# Shaping a minibinder for an acyl carrier protein

The target was an acyl carrier protein from Bacillota, one of a family of small proteins that shuttle growing acyl chains between enzymes. The site was a largely helical surface, with hydrophobic side chains bordered by polar and charged ones.

Target sequence: MNQQIEQKVKKLLGEVLGIEDPLNEIRMDSDLIDDLAAESIDFIDIGFRLEKDFNLGKISMSDIFTPYLRDESSHDENKKLKNEKLEELKKYAHIKDDLLDEIERTKNSRALLKVKNLVYFVDWKLSNG

Starting 63-residue binder: RRRNWSYREYLRRLARLAEMIARRLNGDDVDDDDFEELADEFDPDDIRFAIEIGILLANAQRQ

Backbone model:
């Protein structure tokens, strides 16, 4: 059930980030960096715990959060995601329509850093893995 | 994994490597000798993970 996965992911994030009441303090729309203050060490800890707690096998953080590409070819001079890169996002099965719609409206791929994208990835990986 | 490191110390060292990678990707100066010395402490799977995190951080900083 997506609700069970959501709760487990929020509890995992609470343990990593030191959040005492994660089910109430973490929102699906929370940004891991801007809202939850995740740092490099936290992303590594999250990755290892996801593999262990959900028995996912080796996961790629690039599969979860890519196409966060650093190169300038992904974005135009106004820092807006190019349309061809938006089409490439549709190839990722875990990136659900609500995220794609938001990215398309804003031309901002930052939505991939939301907690819900992590939940979608875990749900997808457990269903297809 | 490195002998004698606690889990937290292992995370700190791997995070430092990922941060150096992110700085390089953003065009900052990173001492090649410091990078290689730290990277030599890790096996290939850990280095791959640090690279993925470094790319993620660099991309988030450019948004």
């Amino acid at each position: 059930m997506n609700q069970q996965i959501e709760q487990k992911v929020k509890k995992l994030l609470g343990e990593v980030l030191g959040i005492e009441d994660p089910l109430n303090e973490i929102r699906m729309d929370s940004d891991l960096i801007d809202d939850l203050a995740a740092e490099s060490i936290d992303f590594i800890d999250i990755g290892f715990r996801l593999e262990k707690d959900f028995n996912l096998g080796k996961i790629s953080m690039s599969d979860i959060f890519t196409p966060y590409l650093r190169d300038e070819s992904s974005h135009d001079e106004n820092k807006k995601l190019k349309n061809e890169k938006l089409e490439e996002l549709k190839k990722y099965a875990h990136i659900k329509d609500d995220l794609l719609d938001e990215i398309e409206r804003t031309k901002n791929s930052r939505a991939l850093l939301k907690v819900k994208n992590l939940v979608y990835f875990v749900d997808w990986k457990l269903s297809n893995g | 994994r490195r002998r004698n490191w606690s889990y937290r110390e292992y995370l700190r060292r791997l995070a430092r490597l990922a941060e150096m990678i992110a700085r390089r990707l953003n065009g900052d100066d990173v001492d090649d000798d410091d990078f290689e010395e730290l990277a030599d402490e890790f096996d290939p799977d850990d280095i791959r993970f640090a690279i993925e995190i470094g790319i993620l951080l660099a991309n988030a900083q450019r948004q």

The binder faced the site with its first and third helices. Each step made substitutions in the parent sequence, meaning the best binder so far. All structures and binding effects here were computed and would need experiments to confirm them.

## The two helices and the patch around target Ile44

Step 1 combined Glu19Asn with Asn59Trp and came out ahead in the prediction. On helix 1, Asn19 kept the hydrogen bond to target Ser40. On helix 3, Asn59 had touched target Leu69 and Arg70, hydrogen bonding to the latter's backbone, whereas tryptophan lay against target Ser109 and Arg110. Its broad ring may have buried more surface, though either substitution could have supplied the gain. Both were kept.

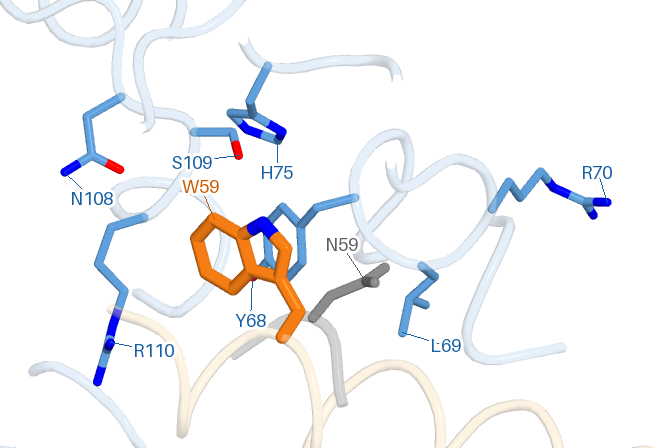
Asn59Trp, with the old side chain in gray, the new in orange, and target residues including Arg70, Ser109 and Arg110 in blue. Each close-up shows one of several predicted models, with close polar atoms joined by dashes; the discussion ignores those that don't recur across predictions.

Step 2, Leu11Lys with Leu14Phe, left the design far less likely to bind, by the model. Leu11 had nestled among target Ile41, Ile44, Asp45 and Phe48, and Leu14 had touched Ile44. The variant could not be placed reliably. A charge in this greasy patch, or a bulky ring beside it, may have been responsible.

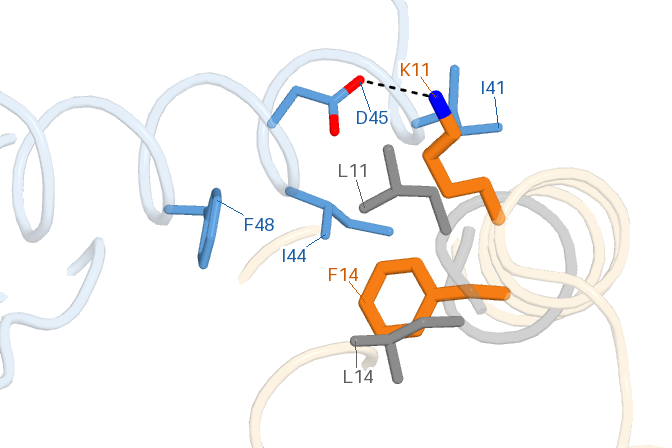
Leu11Lys and Leu14Phe with target Ile41, Ile44, Asp45 and Phe48.

In step 3, Leu14Val and Glu52Met came out far behind, again without a dependable modelled complex. Glu52 on helix 3 had hydrogen bonded to target Ser62 and the backbone of Met61, a role methionine is poorly suited to. Valine, shorter than leucine and less comfortable in a helix, may also have weakened the contact with target Ile44.

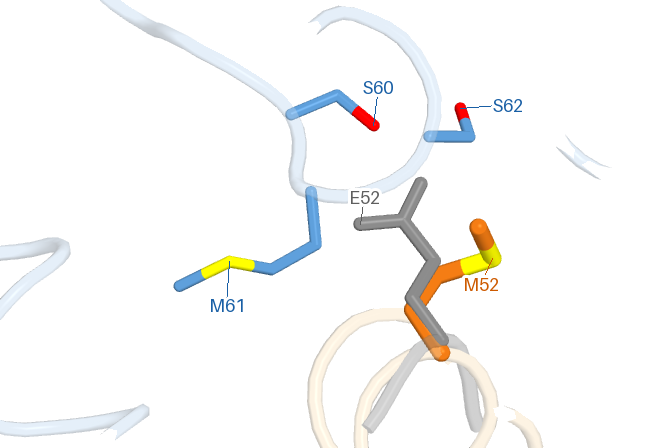
Glu52Met with target Ser60, Met61 and Ser62.

Step 4 paired Leu11Asn with Leu56Phe and was predicted to destabilize the complex greatly. Asn11 retained target Ile44 and Phe48 but lost Ile41 and Asp45. Phe56 gained target Ile33 and Met61 while giving up Phe65. A small polar amide among hydrophobic neighbors was a plausible liability, although the larger ring could also have contributed.

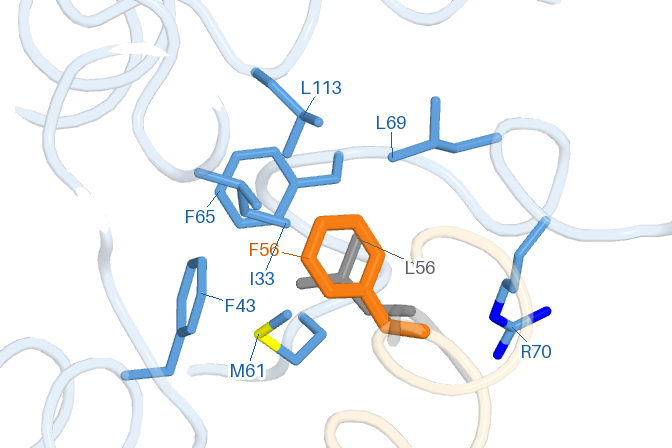
Leu56Phe among target Ile33, Phe43, Met61, Phe65 and Leu69.

Tyr10Leu and Leu57His, in step 5, were computed to be highly unfavorable. Leu10 still met target Phe48, as tyrosine had, and His57 reached target Glu39 and Phe43 as well as leucine's partner, Ser40. The contacts did not explain the drop, though partly burying a polar histidine can be costly.

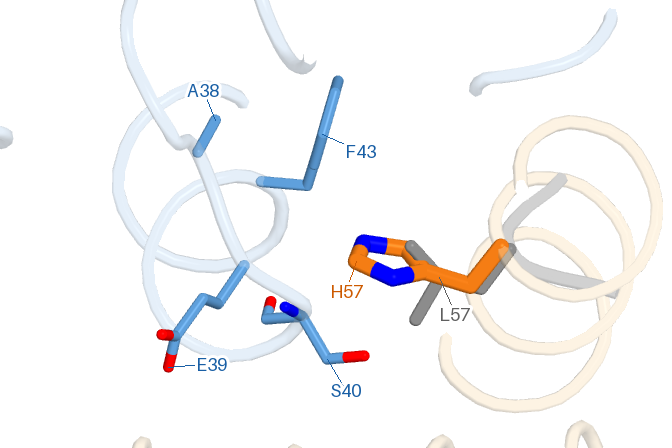
Leu57His beside target Glu39, Ser40 and Phe43.

Step 6 brought in Leu11Ile, Ile55Glu and Leu56Ile, which together were predicted to stabilize the complex. Ile11 preserved leucine's partners. Ile55 had only grazed target Arg70, but glutamate lay against it and formed a salt bridge. Ile56 exchanged target Phe43 and Leu113 for Met61. Pairing a charge while keeping the hydrophobic patch covered was a reasonable explanation, though no substitution was tested alone. All three entered the parent sequence.

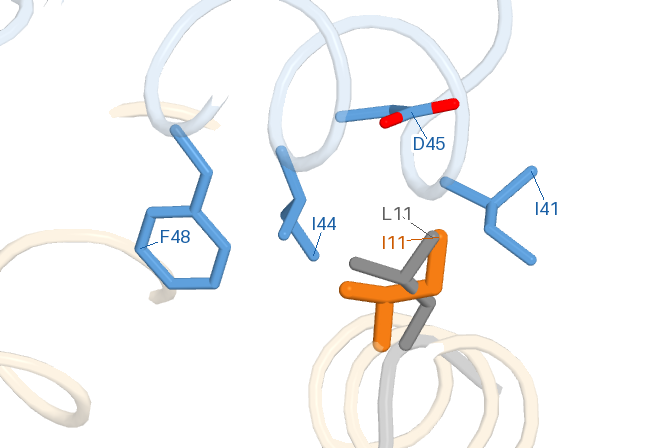
Leu11Ile with target Ile41, Ile44, Asp45 and Phe48.

## Around target Ser40 and Arg70

Step 7, Arg12Leu with Ala18Glu, was expected to give a much weaker binder. Leu12 made fuller contact with target Ile41 than arginine had, while Glu18, like alanine, merely brushed target Ser40. Both substitutions made helix 1 more negative, which perhaps suited this acidic stretch of the target poorly.

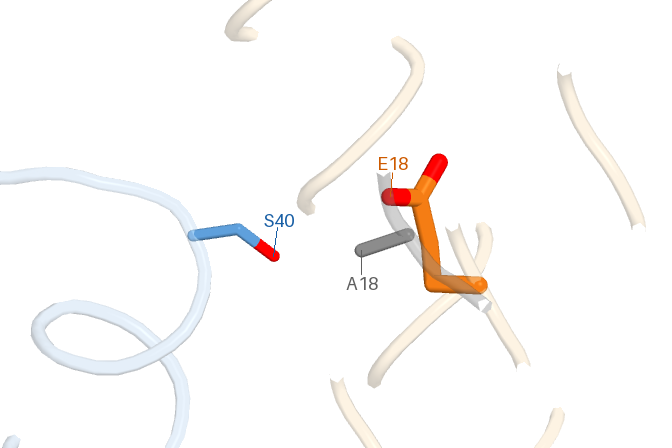
Ala18Glu near target Ser40.

In step 8, Glu52Ala and Glu55Phe came out behind in the prediction. Both glutamates had formed salt bridges with target Arg70. Ala52 still touched target Met61 and Ser62 but without the hydrogen bonds, and Phe55 rested on target Leu69 and Arg70. The new nonpolar contact apparently did not repay the lost polar interactions.

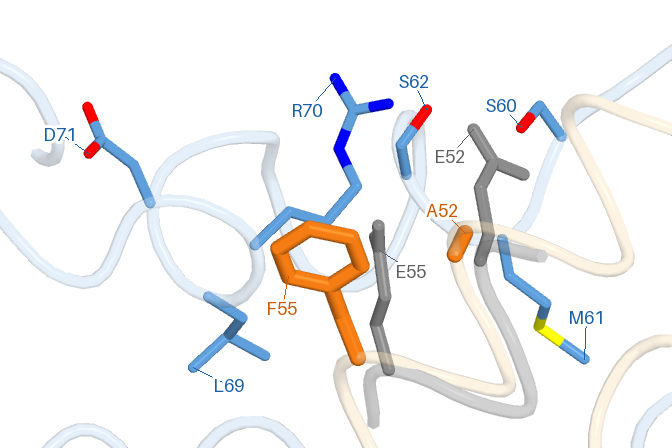
Glu52Ala and Glu55Phe with target Met61, Ser62, Leu69 and Arg70.

Step 9 introduced Ala15Asn, Asn19Tyr and Glu52Val, and the model judged binding far less likely. In the parent sequence, Ala15 sat against target Ser40 and Ile41, Asn19 hydrogen bonded to Ser40, and Glu52 linked target Met61, Ser62 and Arg70. No trustworthy arrangement emerged for the variant, so crowding around Ser40 remained only a possible cause.

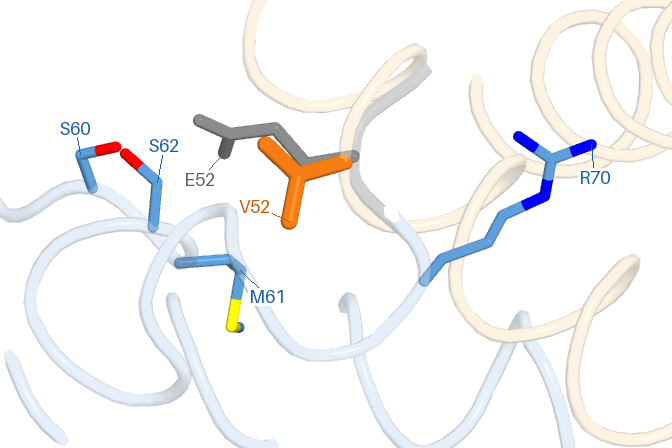
Glu52Val with target Met61, Ser62 and Arg70.

Step 10, Ala15Val with Asp45Glu in the binder, was computed to be strongly unfavorable. Glu45 added a salt bridge to an existing contact with target Lys58. However, Val15 lost alanine's contact and backbone hydrogen bond with target Ser40, and binder Tyr7 separated from target Asp45 and Phe48. The branched valine may have nudged helix 1 out of place.

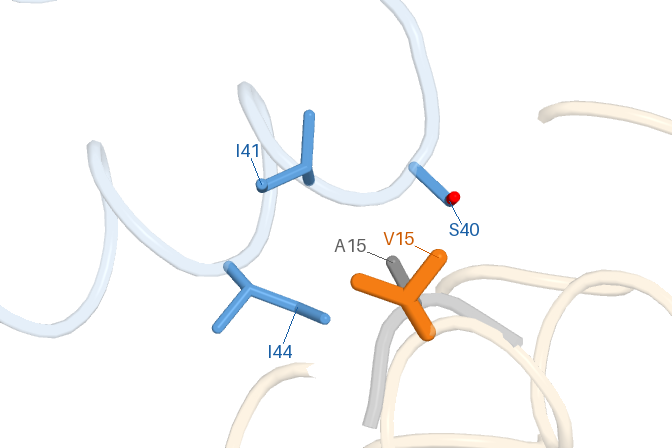
Ala15Val beside target Ser40, Ile41 and Ile44.

Tyr10Arg, Glu52Lys and Ile53Thr made up step 11 and were predicted to destabilize the complex severely. Arg10 stayed on target Phe48. Lys52 found a hydrogen bond to the backbone of target Thr66, but both salt bridges to target Arg70 disappeared. The smaller, more polar Thr53 lost target Ile44 and Met61. Charge reversal and thinner hydrophobic packing were both plausible causes.

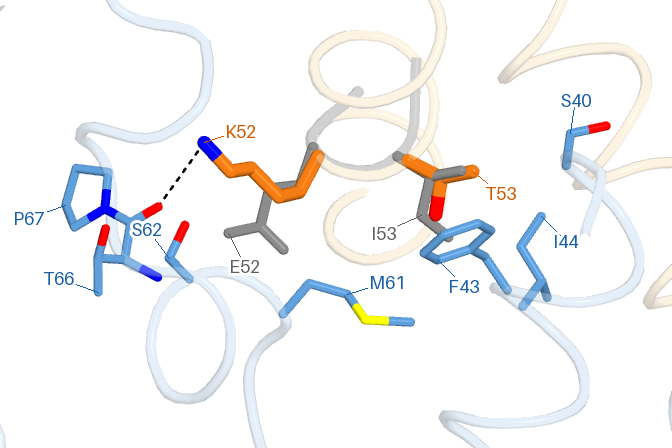
Glu52Lys and Ile53Thr with target Phe43, Ile44, Met61 and Thr66.

With Ala18Ile and Leu57Val, step 12 fell far behind in the prediction. Ile18 reached target Ser40 and Ile44, where alanine had made little contact, while Val57 lost target Ile33 and Phe43. Binder Tyr7, Ile11 and Leu14 also shed contacts, suggesting that extra bulk at position 18 disturbed the seating of helix 1.

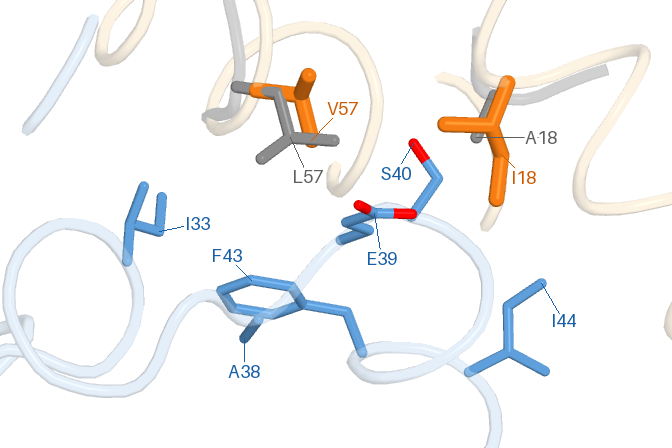
Ala18Ile and Leu57Val with target Ile33, Ser40, Phe43 and Ile44.

A much weaker binder was expected from step 13, which combined Leu14Ile, Asn19Tyr and Glu55Asp. Ile14 kept target Ile44 and Phe48, but Tyr19 lost the hydrogen bond to target Ser40 and found no lasting replacement. The shorter Asp55 still paired with target Arg70, while binder Glu52 no longer did. Preserving a charge had not preserved the network around it.

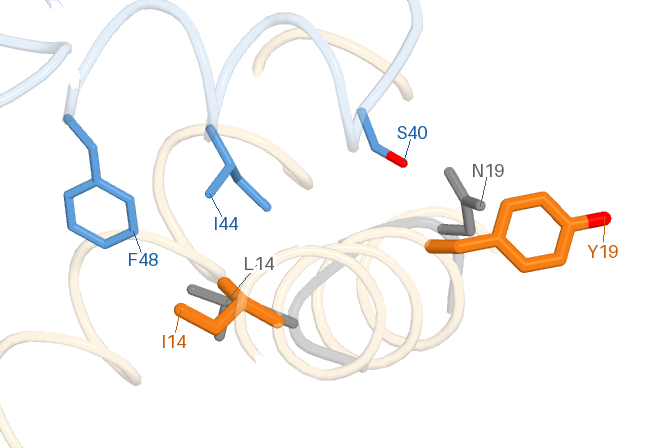
Leu14Ile and Asn19Tyr with target Ser40, Ile44 and Phe48.

Step 14, Glu52Ile with Glu55Gln, came out about level in the prediction, and the parent sequence was retained. Ile52 lay against target Met61 and Arg70 without glutamate's polar bonds, and Gln55 hydrogen bonded to Arg70. The salt bridges at these positions were therefore replaceable, perhaps because packing and a neutral hydrogen bond together compensated.

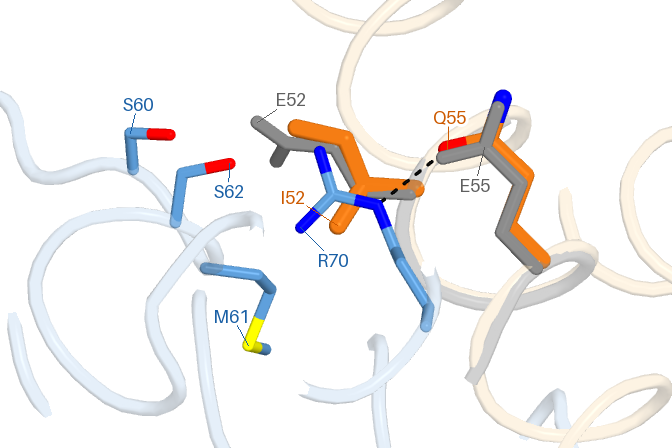
Glu52Ile and Glu55Gln with target Met61, Ser62 and Arg70.

## The end of helix 3 and the edges of the site

In step 15, Glu52Phe and Gln63Trp were computed to be very unfavorable. The terminal tryptophan settled on target His75 and Lys79, where glutamine had made only glancing contact. Phe52 reached target Phe65 but lost glutamate's polar bonds, and binder Phe49, Ile53 and Ile56 lost target Gly47, Ile44 and Met61, respectively. The added rings may have displaced the middle of helix 3.

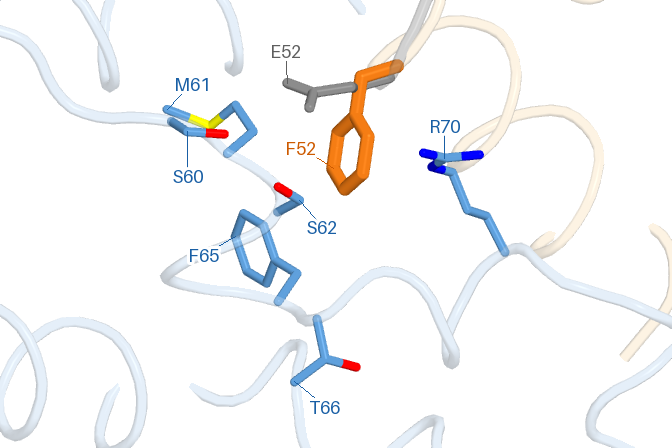
Glu52Phe with target Met61, Ser62, Phe65 and Arg70.

Step 16 joined Glu52Ala to Ala60Leu, making binding much less likely by the model. Ala52 scarcely reached glutamate's former partners. Leu60 engaged target Arg110 and Leu113, but binder Leu57 lost target Phe43 and binder Trp59 lost Arg110. Leucine may have crowded its neighbors, compounding the lost bonds at position 52.

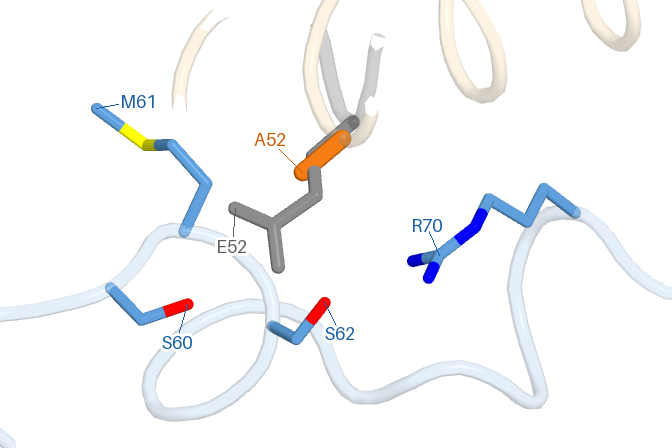
Glu52Ala with target Ser60, Met61, Ser62 and Arg70.

Step 17, Trp5Tyr with Ala60Val, was expected to yield a stronger binder. Neither residue at loop position 5 made a persistent target contact. Val60 rested against target Ile33 and Arg110, which alanine had only skimmed, and binder Trp59 gained target His75, although binder Phe49 and Ile56 lost some contacts. Valine plausibly filled a small gap, but an indirect contribution from Tyr5 could not be excluded. Both were carried forward.

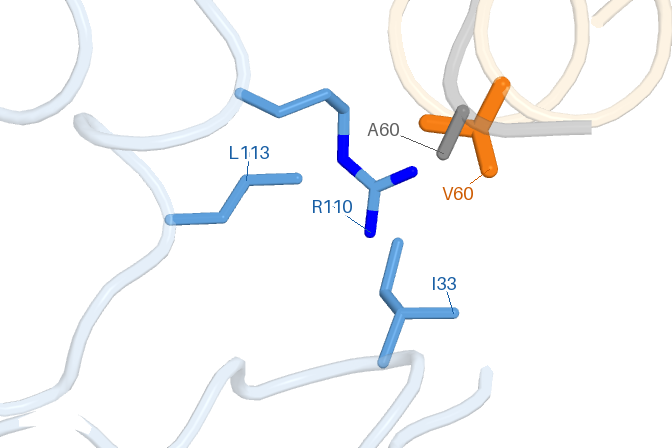
Ala60Val with target Ile33, Arg110 and Leu113.

Tyr7Arg and Ile56Gln, in step 18, were predicted to destabilize the complex substantially. Tyr7 had hydrogen bonded to target Asp45 and leaned on Phe48. Arginine lost these contacts and sat near the target's positive Arg49 and Lys52, where repulsion was likely. Gln56 kept target Leu69 and Arg70 but offered them a more polar surface.

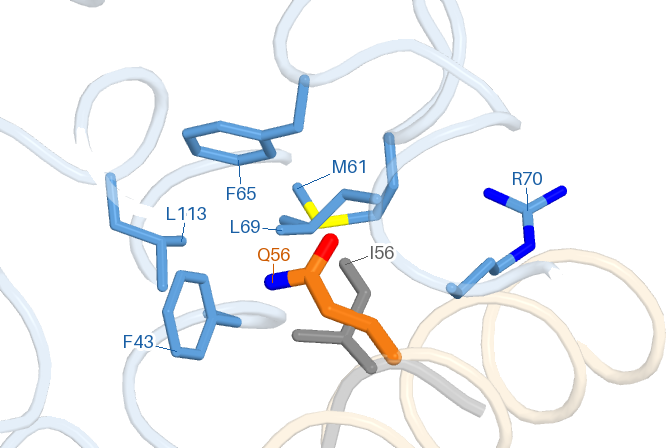
Ile56Gln with target Phe43, Met61, Leu69 and Arg70.

## What this target wanted from a binder

The best design came from step 17 and finished far ahead of the start in the prediction. It carried Trp5Tyr, Leu11Ile, Glu19Asn, Ile55Glu, Leu56Ile, Asn59Trp and Ala60Val.

Final sequence: RRRNYSYREYIRRLARLANMIARRLNGDDVDDDDFEELADEFDPDDIRFAIEIGEILAWVQRQ

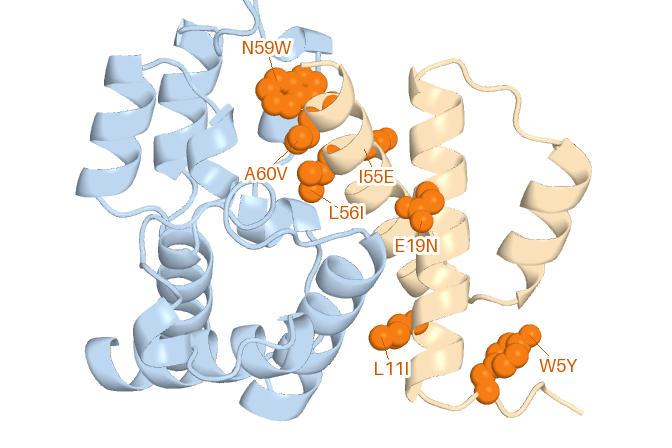
The final complex, with the target in pale blue, the binder in pale orange, and side chains that differ from the start as orange spheres.

The predictions favored a hydrophobic center, with binder Tyr10, Ile11, Leu14, Phe49 and Ile53 covering target Ile41, Phe43, Ile44, Phe48 and Met61. Along helix 1, they favored keeping Tyr7 to hydrogen bond with target Asp45, small alanines at 15 and 18, and a compact polar residue at 19 for target Ser40.

On helix 3, glutamates at 52 and 55 suited target Arg70, although isoleucine and glutamine together did about as well. The favored helix continued with aliphatic residues at 56 and 57, a broad tryptophan at 59, and a modest valine at 60 against target Ile33 and Arg110.

Because substitutions always came in groups, the warnings were inferences. The predictions disfavored designs with polar residues at binder positions 11, 53, 56 or 57, extra bulk facing target Ser40, or positive charges at binder positions 7 and 52, near the target's arginines. New contacts often failed to help when established ones were lost alongside them.